# Mutating a minibinder against a winged helix-turn-helix regulator

The target, a winged helix-turn-helix transcriptional regulator from Pseudomonadota: MIARQMRKLFDASVGEIGITRSQWTTIAVVSGKPGATQREIAEILEMSEASAGRVIDRLCADGMLERRPKEDDRRAHTVWLTPAAAPVLEKLSTLATGHEATVFAGMSADEIDTLERLLGKVYANVTERKGENC

The starting design, an 89-residue minibinder: MANFKRIRIFLKLLKLQLEINAEGSGAGEEILEKIDQFEQEIDEYERVVENDEELSKRFNFFFFFIMGEFMQRVERLEDDAEALRRRRR

The predicted pose of the binder on its target:
């Protein structure tokens, strides 16, 4: 319930700056896995290679991404962020950080540490119960 | 801006939700395994990014995307489970 509402708010904020969901998710994947192939990006995004290729082509045309040939396989290209992506990445990161700040508003660092620890105890109790096996 | 504790809190909440609501279904177990693998990756990334503000920004945004994907999968599982319960009534 909370996660669904936060996702809708984020998508709306990104839409206001003219970036589609396919575009920002592709930028996110390349940010975390620079040099990934189109196939690898498509797998992470759970879309076809053709669909991923179309989004990557669009982002390349916009100057956000670039393809480089893989040295040992001319059929494969690696995908990289360009310096021109920095302003867009900054905006997206700021929006994402704002979403996280909203969830934890009013909590101190000590309270966040305590929450993490207490959730760990709850999780251990749920998973270590003597269920069907013993 | 290392928000790794907040990410871990979100992952723990998702794992609890799966353990309570998914009844150990195959789809629920698959998501749990992927979350466990991602938690191990977070430990590695946290060590790497503390020395580089630009890299931290990139990984935090990537993690935000991954968190959204896990949340969406859990929501879909809950929606499917609710639909099945309504059909039996």
């Amino acid at each position: 319930m909370i996660a669904r509402q936060m996702r809708k708010l984020f998508d709306a904020s990104v839409g206001e700056i003219g970036i589609t969901r396919s575009q920002w998710t592709t930028i996110a994947v390349v940010s975390g896995k620079p040099g990934a192939t189109q196939r690898e990006i498509a797998e992470i995004l759970e879309m076809s290679e053709a669909s991923a290729g179309r989004v990557i082509d669009r982002l390349c045309a916009d100057g956000m991404l670039e393809r480089r040939p893989k040295e040992d396989d001319r059929r494969a290209h690696t995908v990289w962020l360009t310096p021109a992506a920095a302003p867009v990445l900054e905006k997206l990161s700021t929006l994402a950080t704002g979403h996280e700040a909203t969830v934890f508003a009013g909590m101190s660092a000590d309270e966040i540490d305590t929450l993490e620890r207490l959730l760990g105890k709850v999780y251990a109790n749920v998973t270590e119960r003597k269920g069907e096996n013993c | 801006m290392a928000n790794f504790k907040r990410i871990r809190i979100f992952l723990k909440l998702l794992k609890l939700q799966l353990e309570i609501n998914a009844e150990g279904s195959g789809a629920g177990e698959e998501i749990l395994e992927k979350i466990d693998q991602f938690e191990q990756e977070i430990d590695e990334y946290e060590r790497v990014v503390e020395n580089d503000e630009e890299l931290s920004k990139r990984f935090n945004f990537f993690f935000f995307f991954i968190m959204g994907e896990f949340m969406q999968r859990v929501e879909r599982l809950e929606d499917d489970a609710e639909a099945l319960r309504r059909r039996r009534r």

The site is mostly helical. Binder helix 1 follows the target from Phe104 to Thr127, while binder helix 3 lies against Trp24, Ala28, Leu92 and Ala96, with charged target residues around the edges. Every structure here, and every gain, loss or tie, is computed rather than measured.

## Step 1: Ile9Val, Arg58Glu, Asp79Glu

Grafting Ile9Val, Arg58Glu and Asp79Glu onto the starting design loosens its predicted grip. Val9 keeps most of the isoleucine's contacts but misses target Ile112. Glu58 only grazes target Ser31 and Leu89, where arginine rested, and Glu79 gives up a salt bridge to target Arg4. Any of these could contribute, and none is kept.

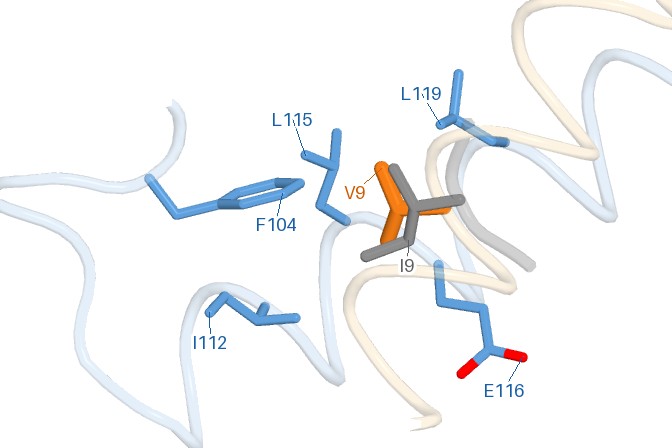
Ile9Val near target Phe104, Ile112 and Leu115, with the old side chain gray, the new one orange and target residues blue. In every panel, a dashed line is a polar contact in that particular model; only those that persist from model to model count as bonds in the text.

## Step 2: Asn3His, Ile9Arg, Glu75Phe

The model says Asn3His, Ile9Arg and Glu75Phe greatly weaken the interface. It cannot place the binder reliably, so only the old contacts offer clues. Arginine would bring charge among target Phe104, Ile112 and Leu115, and phenylalanine cannot replace Glu75's salt bridges to target Arg4 and Arg7. The starting design stays.

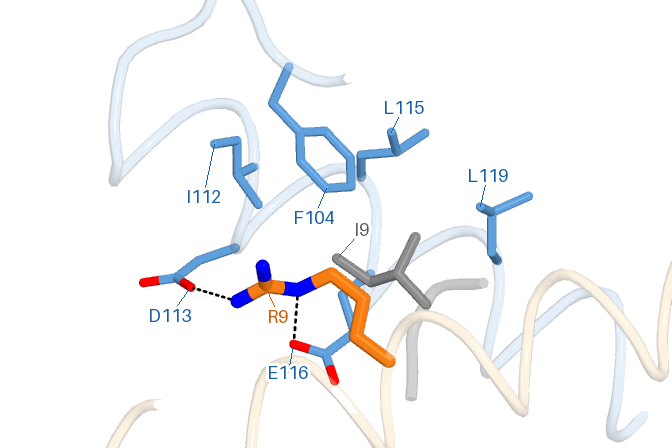
Ile9Arg with target Phe104, Ile112, Leu115 and Glu116.

## Step 3: Phe10Tyr

On this prediction, Phe10Tyr would make binding about the same. Either ring sits against target Val103 and Phe104, so the added hydroxyl seems tolerated without offering anything. The binder keeps Phe10.

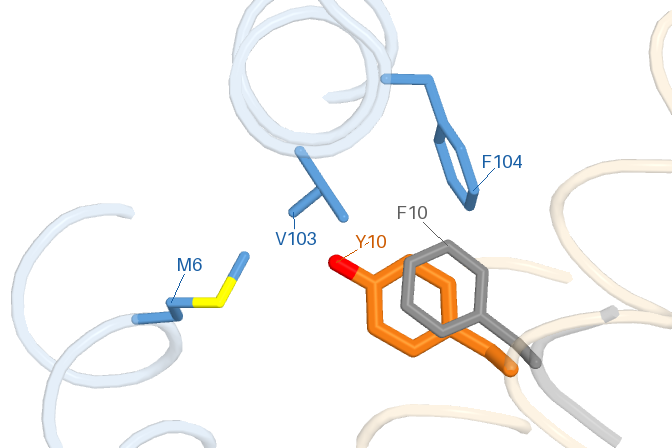
Phe10Tyr beside target Met6, Val103 and Phe104.

## Step 4: Phe61Val

Introducing Phe61Val improves the predicted grip. Valine, in helix 3, retains target Ala28, Leu89 and Leu92 and adds Ser93, while letting go of Trp24, Ile27 and Ala96. Nearby, binder Phe65 leaves target Thr25, Val29 and Leu45, and on helix 1, Arg8 gains a salt bridge to target Glu116. A smaller hydrophobic side chain may let the whole binder settle more comfortably. This becomes the best design so far.

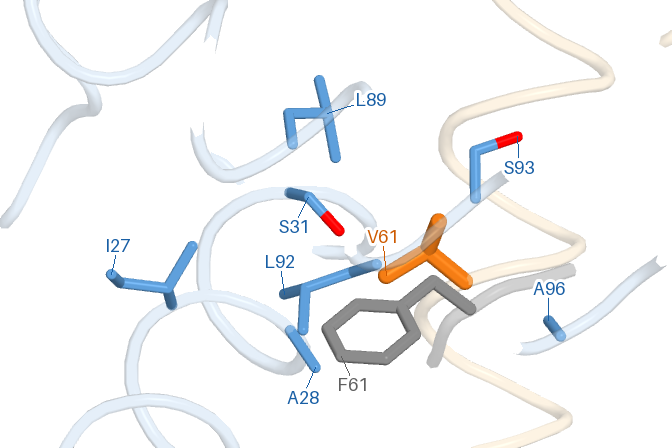
Phe61Val among target Ala28, Leu89, Leu92 and Ser93.

## Step 5: Phe64Trp

The model has Phe64Trp weakening the interface. Tryptophan keeps the phenylalanine's contacts with target Phe10, Ala96 and His99 and extends to Met6 and Glu100. However, helix 1 loses contacts, including the Arg8 salt bridge. The larger ring may push the binder out of position, and it is dropped.

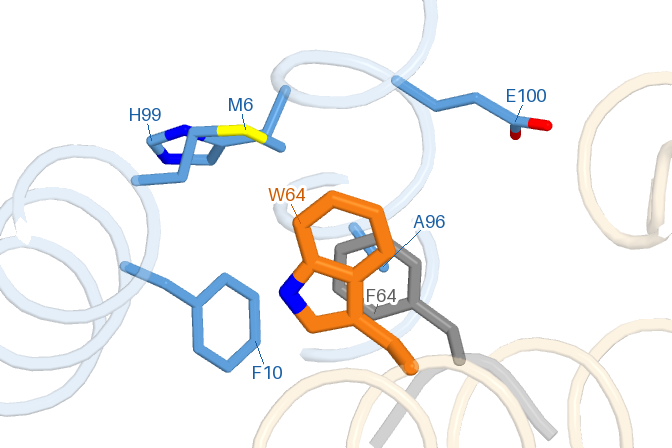
Phe64Trp with target Met6, Phe10, Ala96 and His99.

## Step 6: Gln17Trp, Glu23Gln, Phe62Asp

Gln17Trp, Glu23Gln and Phe62Asp together would make predicted binding much weaker. Position 17 loses a hydrogen bond to the backbone of target Ala3, and position 23 leaves target Lys130. Where Phe62 covered target Val29, Gly32 and Lys33, aspartate touches only Gly32. A short acid probably suits that surface poorly, though its share of the loss is unknown. All three are discarded.

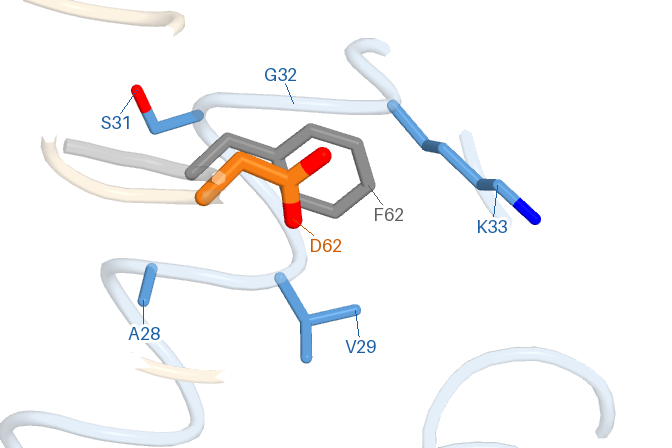
Phe62Asp opposite target Val29, Gly32 and Lys33.

## Step 7: Glu69Gln

Grafting Glu69Gln onto the best design so far loosens its modelled grip. Glutamate formed a salt bridge with target Arg21 and touched Thr25, whereas glutamine hydrogen-bonds to the backbone of target Ile44. The two side chains are nearly the same size, which suggests that the charge matters. Glu69 stays.

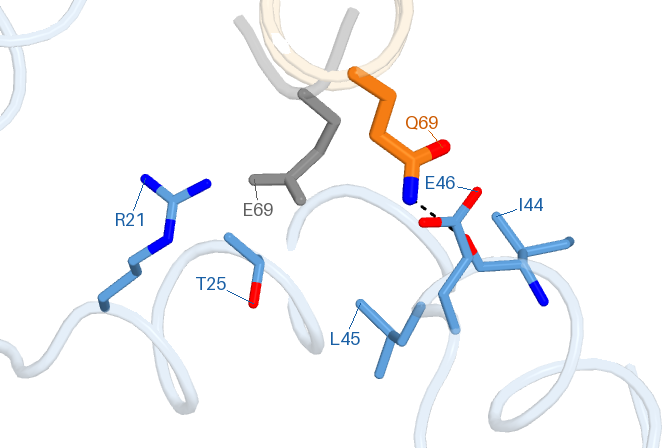
Glu69Gln near target Arg21, Thr25 and Ile44.

## Step 8: Lys5Glu

According to the model, Lys5Glu weakens the interface. Lysine, early in helix 1, formed a salt bridge with target Asp113. Glutamate touches target Ile112 but places negative charge beside Asp113 and Glu116. With nothing else mutated, trading attraction for repulsion plausibly explains the loss, and this variant is set aside.

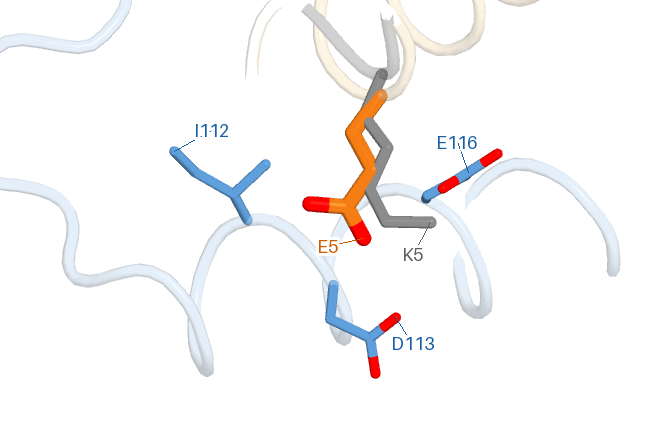
Lys5Glu beside target Ile112, Asp113 and Glu116.

## Step 9: Phe64Tyr, Phe65Leu, Ile66Asp

On this prediction, Phe64Tyr, Phe65Leu and Ile66Asp would make binding far weaker. No dependable bound structure emerges. The original trio covered target Phe10, Trp24, Ala28, Ile44 and Ala96, among others. Adding a hydroxyl, removing a ring and introducing a charge may together be too much for this largely nonpolar surface. None is carried forward.

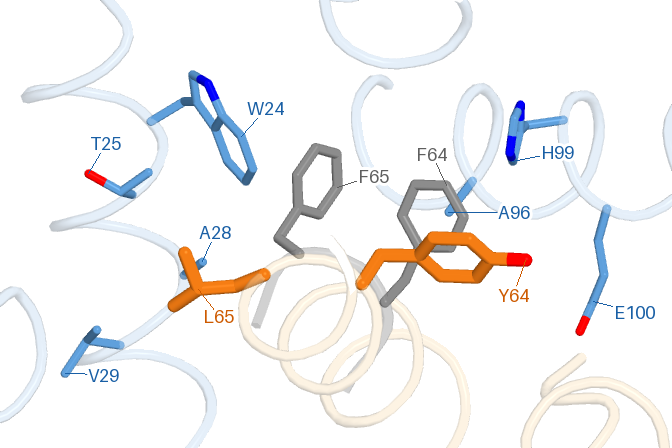
Phe64Tyr and Phe65Leu with target Trp24, Ala28, Ala96 and His99.

## Step 10: Arg58Leu, Phe64Val, Phe65Met

Adding Arg58Leu, Phe64Val and Phe65Met sharply loosens the predicted grip. Leu58 preserves the backbone hydrogen bond to target Ser31 and adds Leu89. Val64 no longer reaches target His99, and Met65 shifts from target Phe10 and Leu92 toward Thr25, Val29 and Leu45. Losing both central rings is a likely cause, though neither is isolated. The set is dropped.

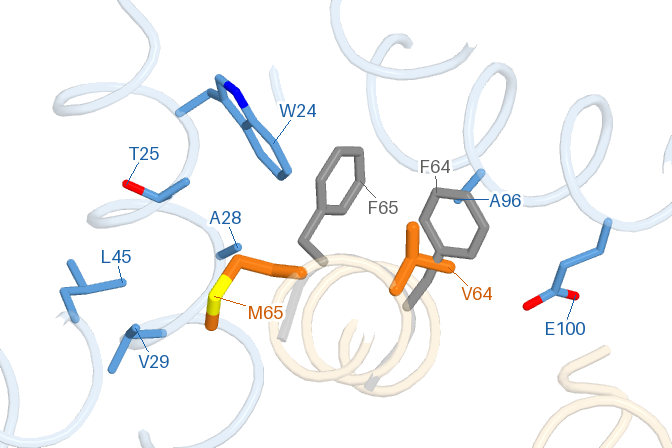
Phe64Val and Phe65Met with target Trp24, Val29, Leu45 and Ala96.

## Step 11: Ile9Val, Phe62Tyr, Phe65Tyr

The model says Ile9Val, Phe62Tyr and Phe65Tyr weaken the interface. Val9 touches the same residues as isoleucine, and Tyr62 adds target Ala28. Tyr65 moves much as methionine did, away from target Phe10 and Leu92. Its hydroxyl may fit poorly there, but the cause cannot be separated out. The Phe61Val design remains the best so far.

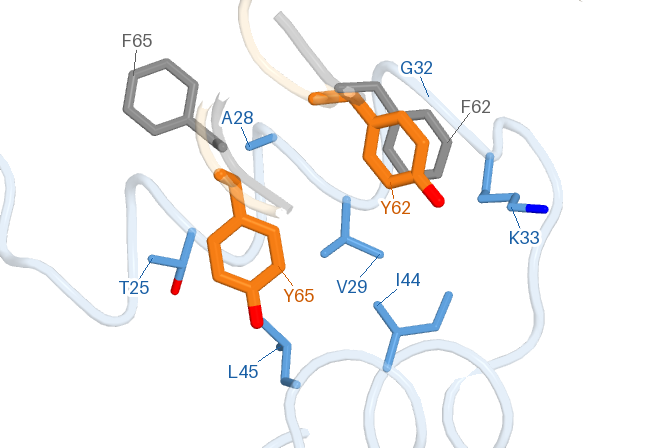
Phe62Tyr and Phe65Tyr near target Ala28, Val29, Lys33 and Leu45.

## Step 12: Leu16Pro, Glu19Leu, Gly68Phe

With Leu16Pro, Glu19Leu and Gly68Phe, predicted binding would be much weaker. Pro16 keeps target Val122 but loses Tyr123 and Val126, and proline tends to disrupt helices. Leu19 forfeits a hydrogen bond to target Tyr123 and a salt bridge to Lys130. Phe68 gains broad contact, including target Arg7, Phe10 and Trp24, yet may crowd a spot that glycine left open. None is retained.

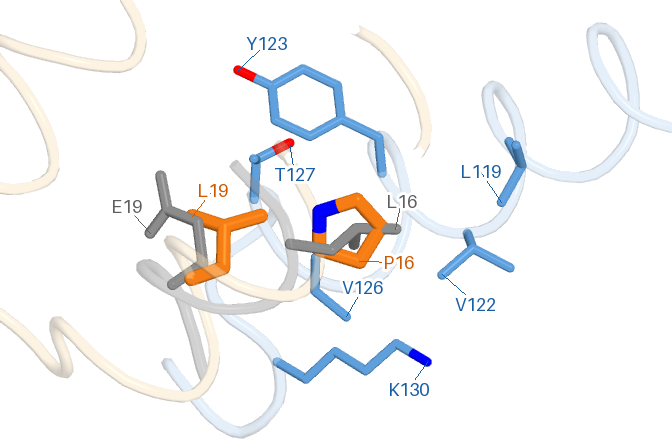
Leu16Pro and Glu19Leu along target Val122, Tyr123, Val126 and Lys130.

## Step 13: Lys5Glu, Asn60His, Phe62Tyr

Grafting Lys5Glu, Asn60His and Phe62Tyr onto the best design so far improves its predicted grip. Asn60 only brushed the target, whereas His60 lies against target Ala96 and Thr97 and hydrogen-bonds to Glu100. Tyr62 again adds target Ala28. Glu5 still faces like charges but now hydrogen-bonds to the backbone of target Asp113.

Since Lys5Glu was unfavorable alone and Phe62Tyr appeared in an unfavorable set, histidine is a plausible source of the gain, but it is never tested alone. All three are carried forward.

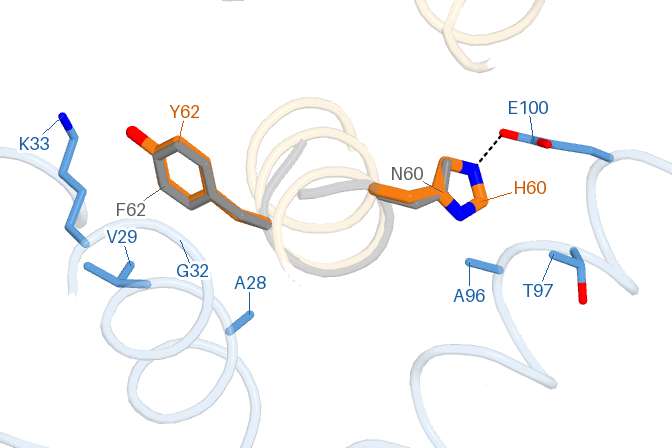
Asn60His and Phe62Tyr with target Ala28, Val29, Ala96, Thr97 and Glu100.

## Step 14: Ile7Leu, Lys12Tyr, Glu41Trp

In the model, Ile7Leu, Lys12Tyr and Glu41Trp weaken the interface. Position 7 hardly meets the target either way, and Tyr12 adds target Gly120 to Leu119 and Tyr123. Trp41, in helix 2, replaces a salt bridge to target Lys33 with simple contact, and binder Glu19 loses its hydrogen bond to target Tyr123. These polar losses may outweigh the added bulk. The step 13 design stays.

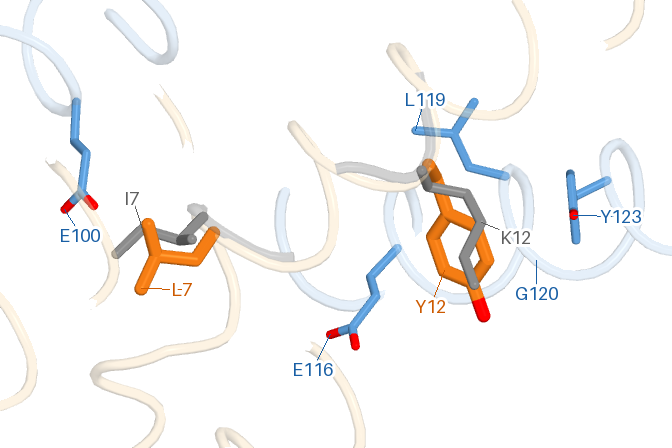
Ile7Leu and Lys12Tyr near target Glu100, Leu119, Gly120 and Tyr123.

## Step 15: Arg76Asp

On this prediction, Arg76Asp would leave binding about as it is. Neither side chain makes lasting contact with the target, which probably explains why reversing the charge here in helix 3 matters so little. Arg76 is retained.

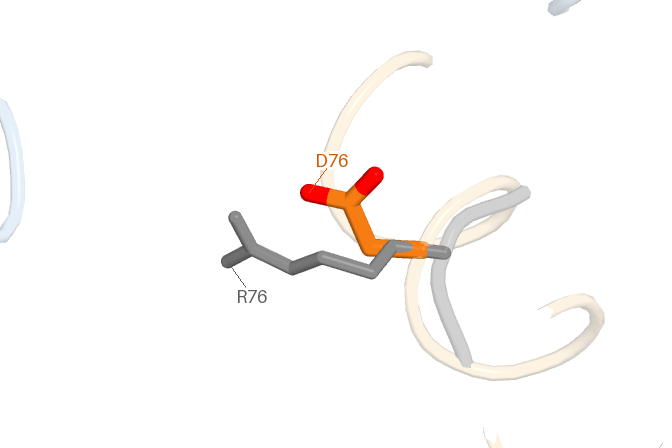
Arg76Asp, with no target residue close enough to be drawn.

## Step 16: Ile9Val, Gly26Pro, Gln72Glu

Introducing Ile9Val, Gly26Pro and Gln72Glu leaves the predicted grip essentially unchanged. Val9 still meets target Phe104, Leu115 and Glu116, and position 26 stays out of steady contact. Glu72 turns a hydrogen bond with target Arg21 into a salt bridge. Valine thus looks tolerable at position 9, but the set is not adopted.

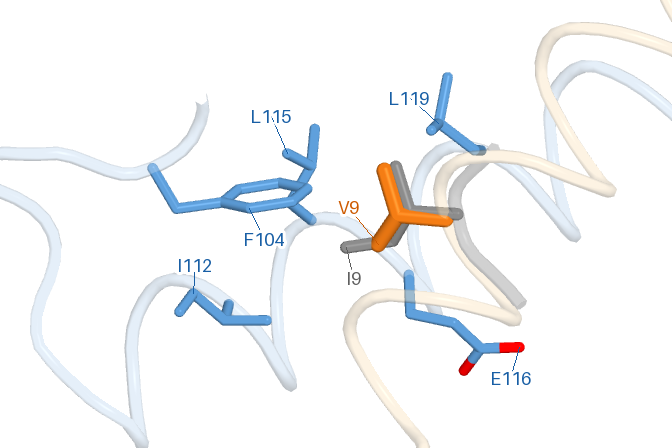
Ile9Val with target Phe104, Leu115 and Glu116.

## Step 17: Gln72Glu

The model says Gln72Glu alone leaves the interface about as strong. The salt bridge to target Arg21 forms again. Binder Glu69 already pairs with that arginine, so a second acid may add little over glutamine's hydrogen bond. Gln72 stays.

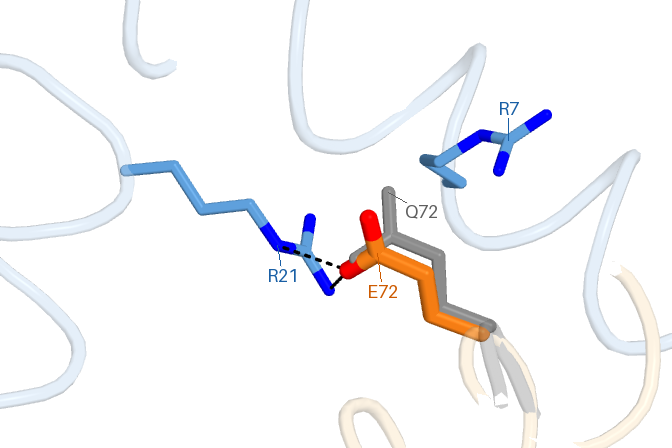
Gln72Glu near target Arg7 and Arg21.

## Step 18: Glu19Phe, Glu54Leu, Tyr62Arg

Glu19Phe, Glu54Leu and Tyr62Arg would make predicted binding weaker. Phe19 touches only target Val126, abandoning the polar links to Tyr123 and Lys130. Leu54 removes a like charge near target Glu90 but makes no steady contact. Arg62 hydrogen-bonds to the backbone of target Gly32, yet loses Ala28 and Val29 and brings positive charge beside Lys33. The changes at 19 and 62 are both plausible costs, and the set is dropped.

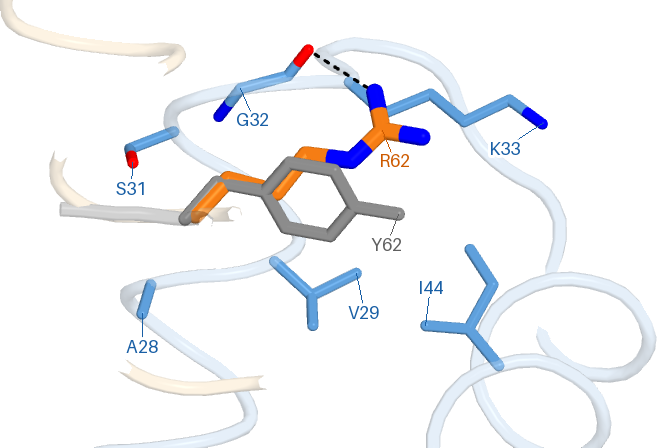
Tyr62Arg opposite target Ala28, Val29, Gly32 and Lys33.

## The resulting design

The best design overall comes from step 13: MANFERIRIFLKLLKLQLEINAEGSGAGEEILEKIDQFEQEIDEYERVVENDEELSKRFHVYFFFIMGEFMQRVERLEDDAEALRRRRR

It carries Lys5Glu, Asn60His, Phe61Val and Phe62Tyr. Its interface is modelled with confidence, and it is predicted to bind far better than the starting design.

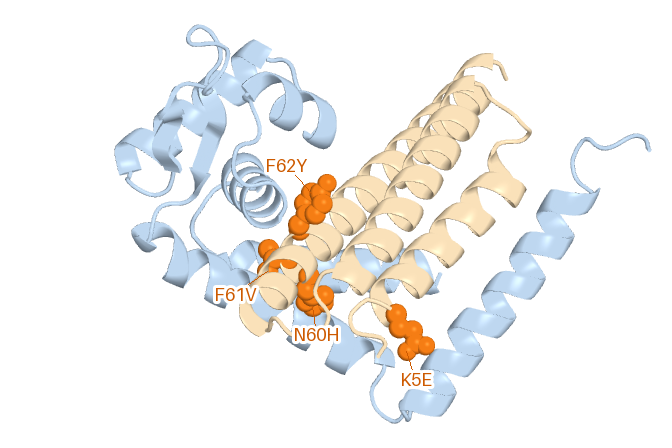
The final complex, with the target pale blue, the binder pale orange and side chains that differ from the start as orange spheres.

## What this target wants

The predictions favor a nonpolar center on binder helix 3, with carefully sized side chains. Valine beats phenylalanine at 61, facing target Ala28 and Leu92. Phenylalanine is preferred to tryptophan at 64, and every set replacing Phe65, beside target Trp24, fares worse. Position 62 appears to suit phenylalanine or tyrosine over target Val29 and Gly32, and His60 may help by reaching target Glu100.

On helix 1, the modelled interface rests on isoleucine or valine at 9 and phenylalanine or tyrosine at 10, against target Phe104. Leu13 and Leu16 continue this strip along target Leu119 to Val126.

Around the edges, the predictions favor Glu69 opposite target Arg21 and, less directly, Glu19, Glu41 and Glu75 opposite target Lys130, Lys33 and Arg4/Arg7. Gln72Glu and Arg76Asp make little difference, and Lys5Glu is unfavorable alone despite its place in the final design.

On evidence from combined mutations, the predictions also argue against charge at 9, 62 or 66, proline at 16, and removing both rings at 64 and 65. Extra contact does not by itself improve predicted binding here, and the fit of each side chain seems to matter more.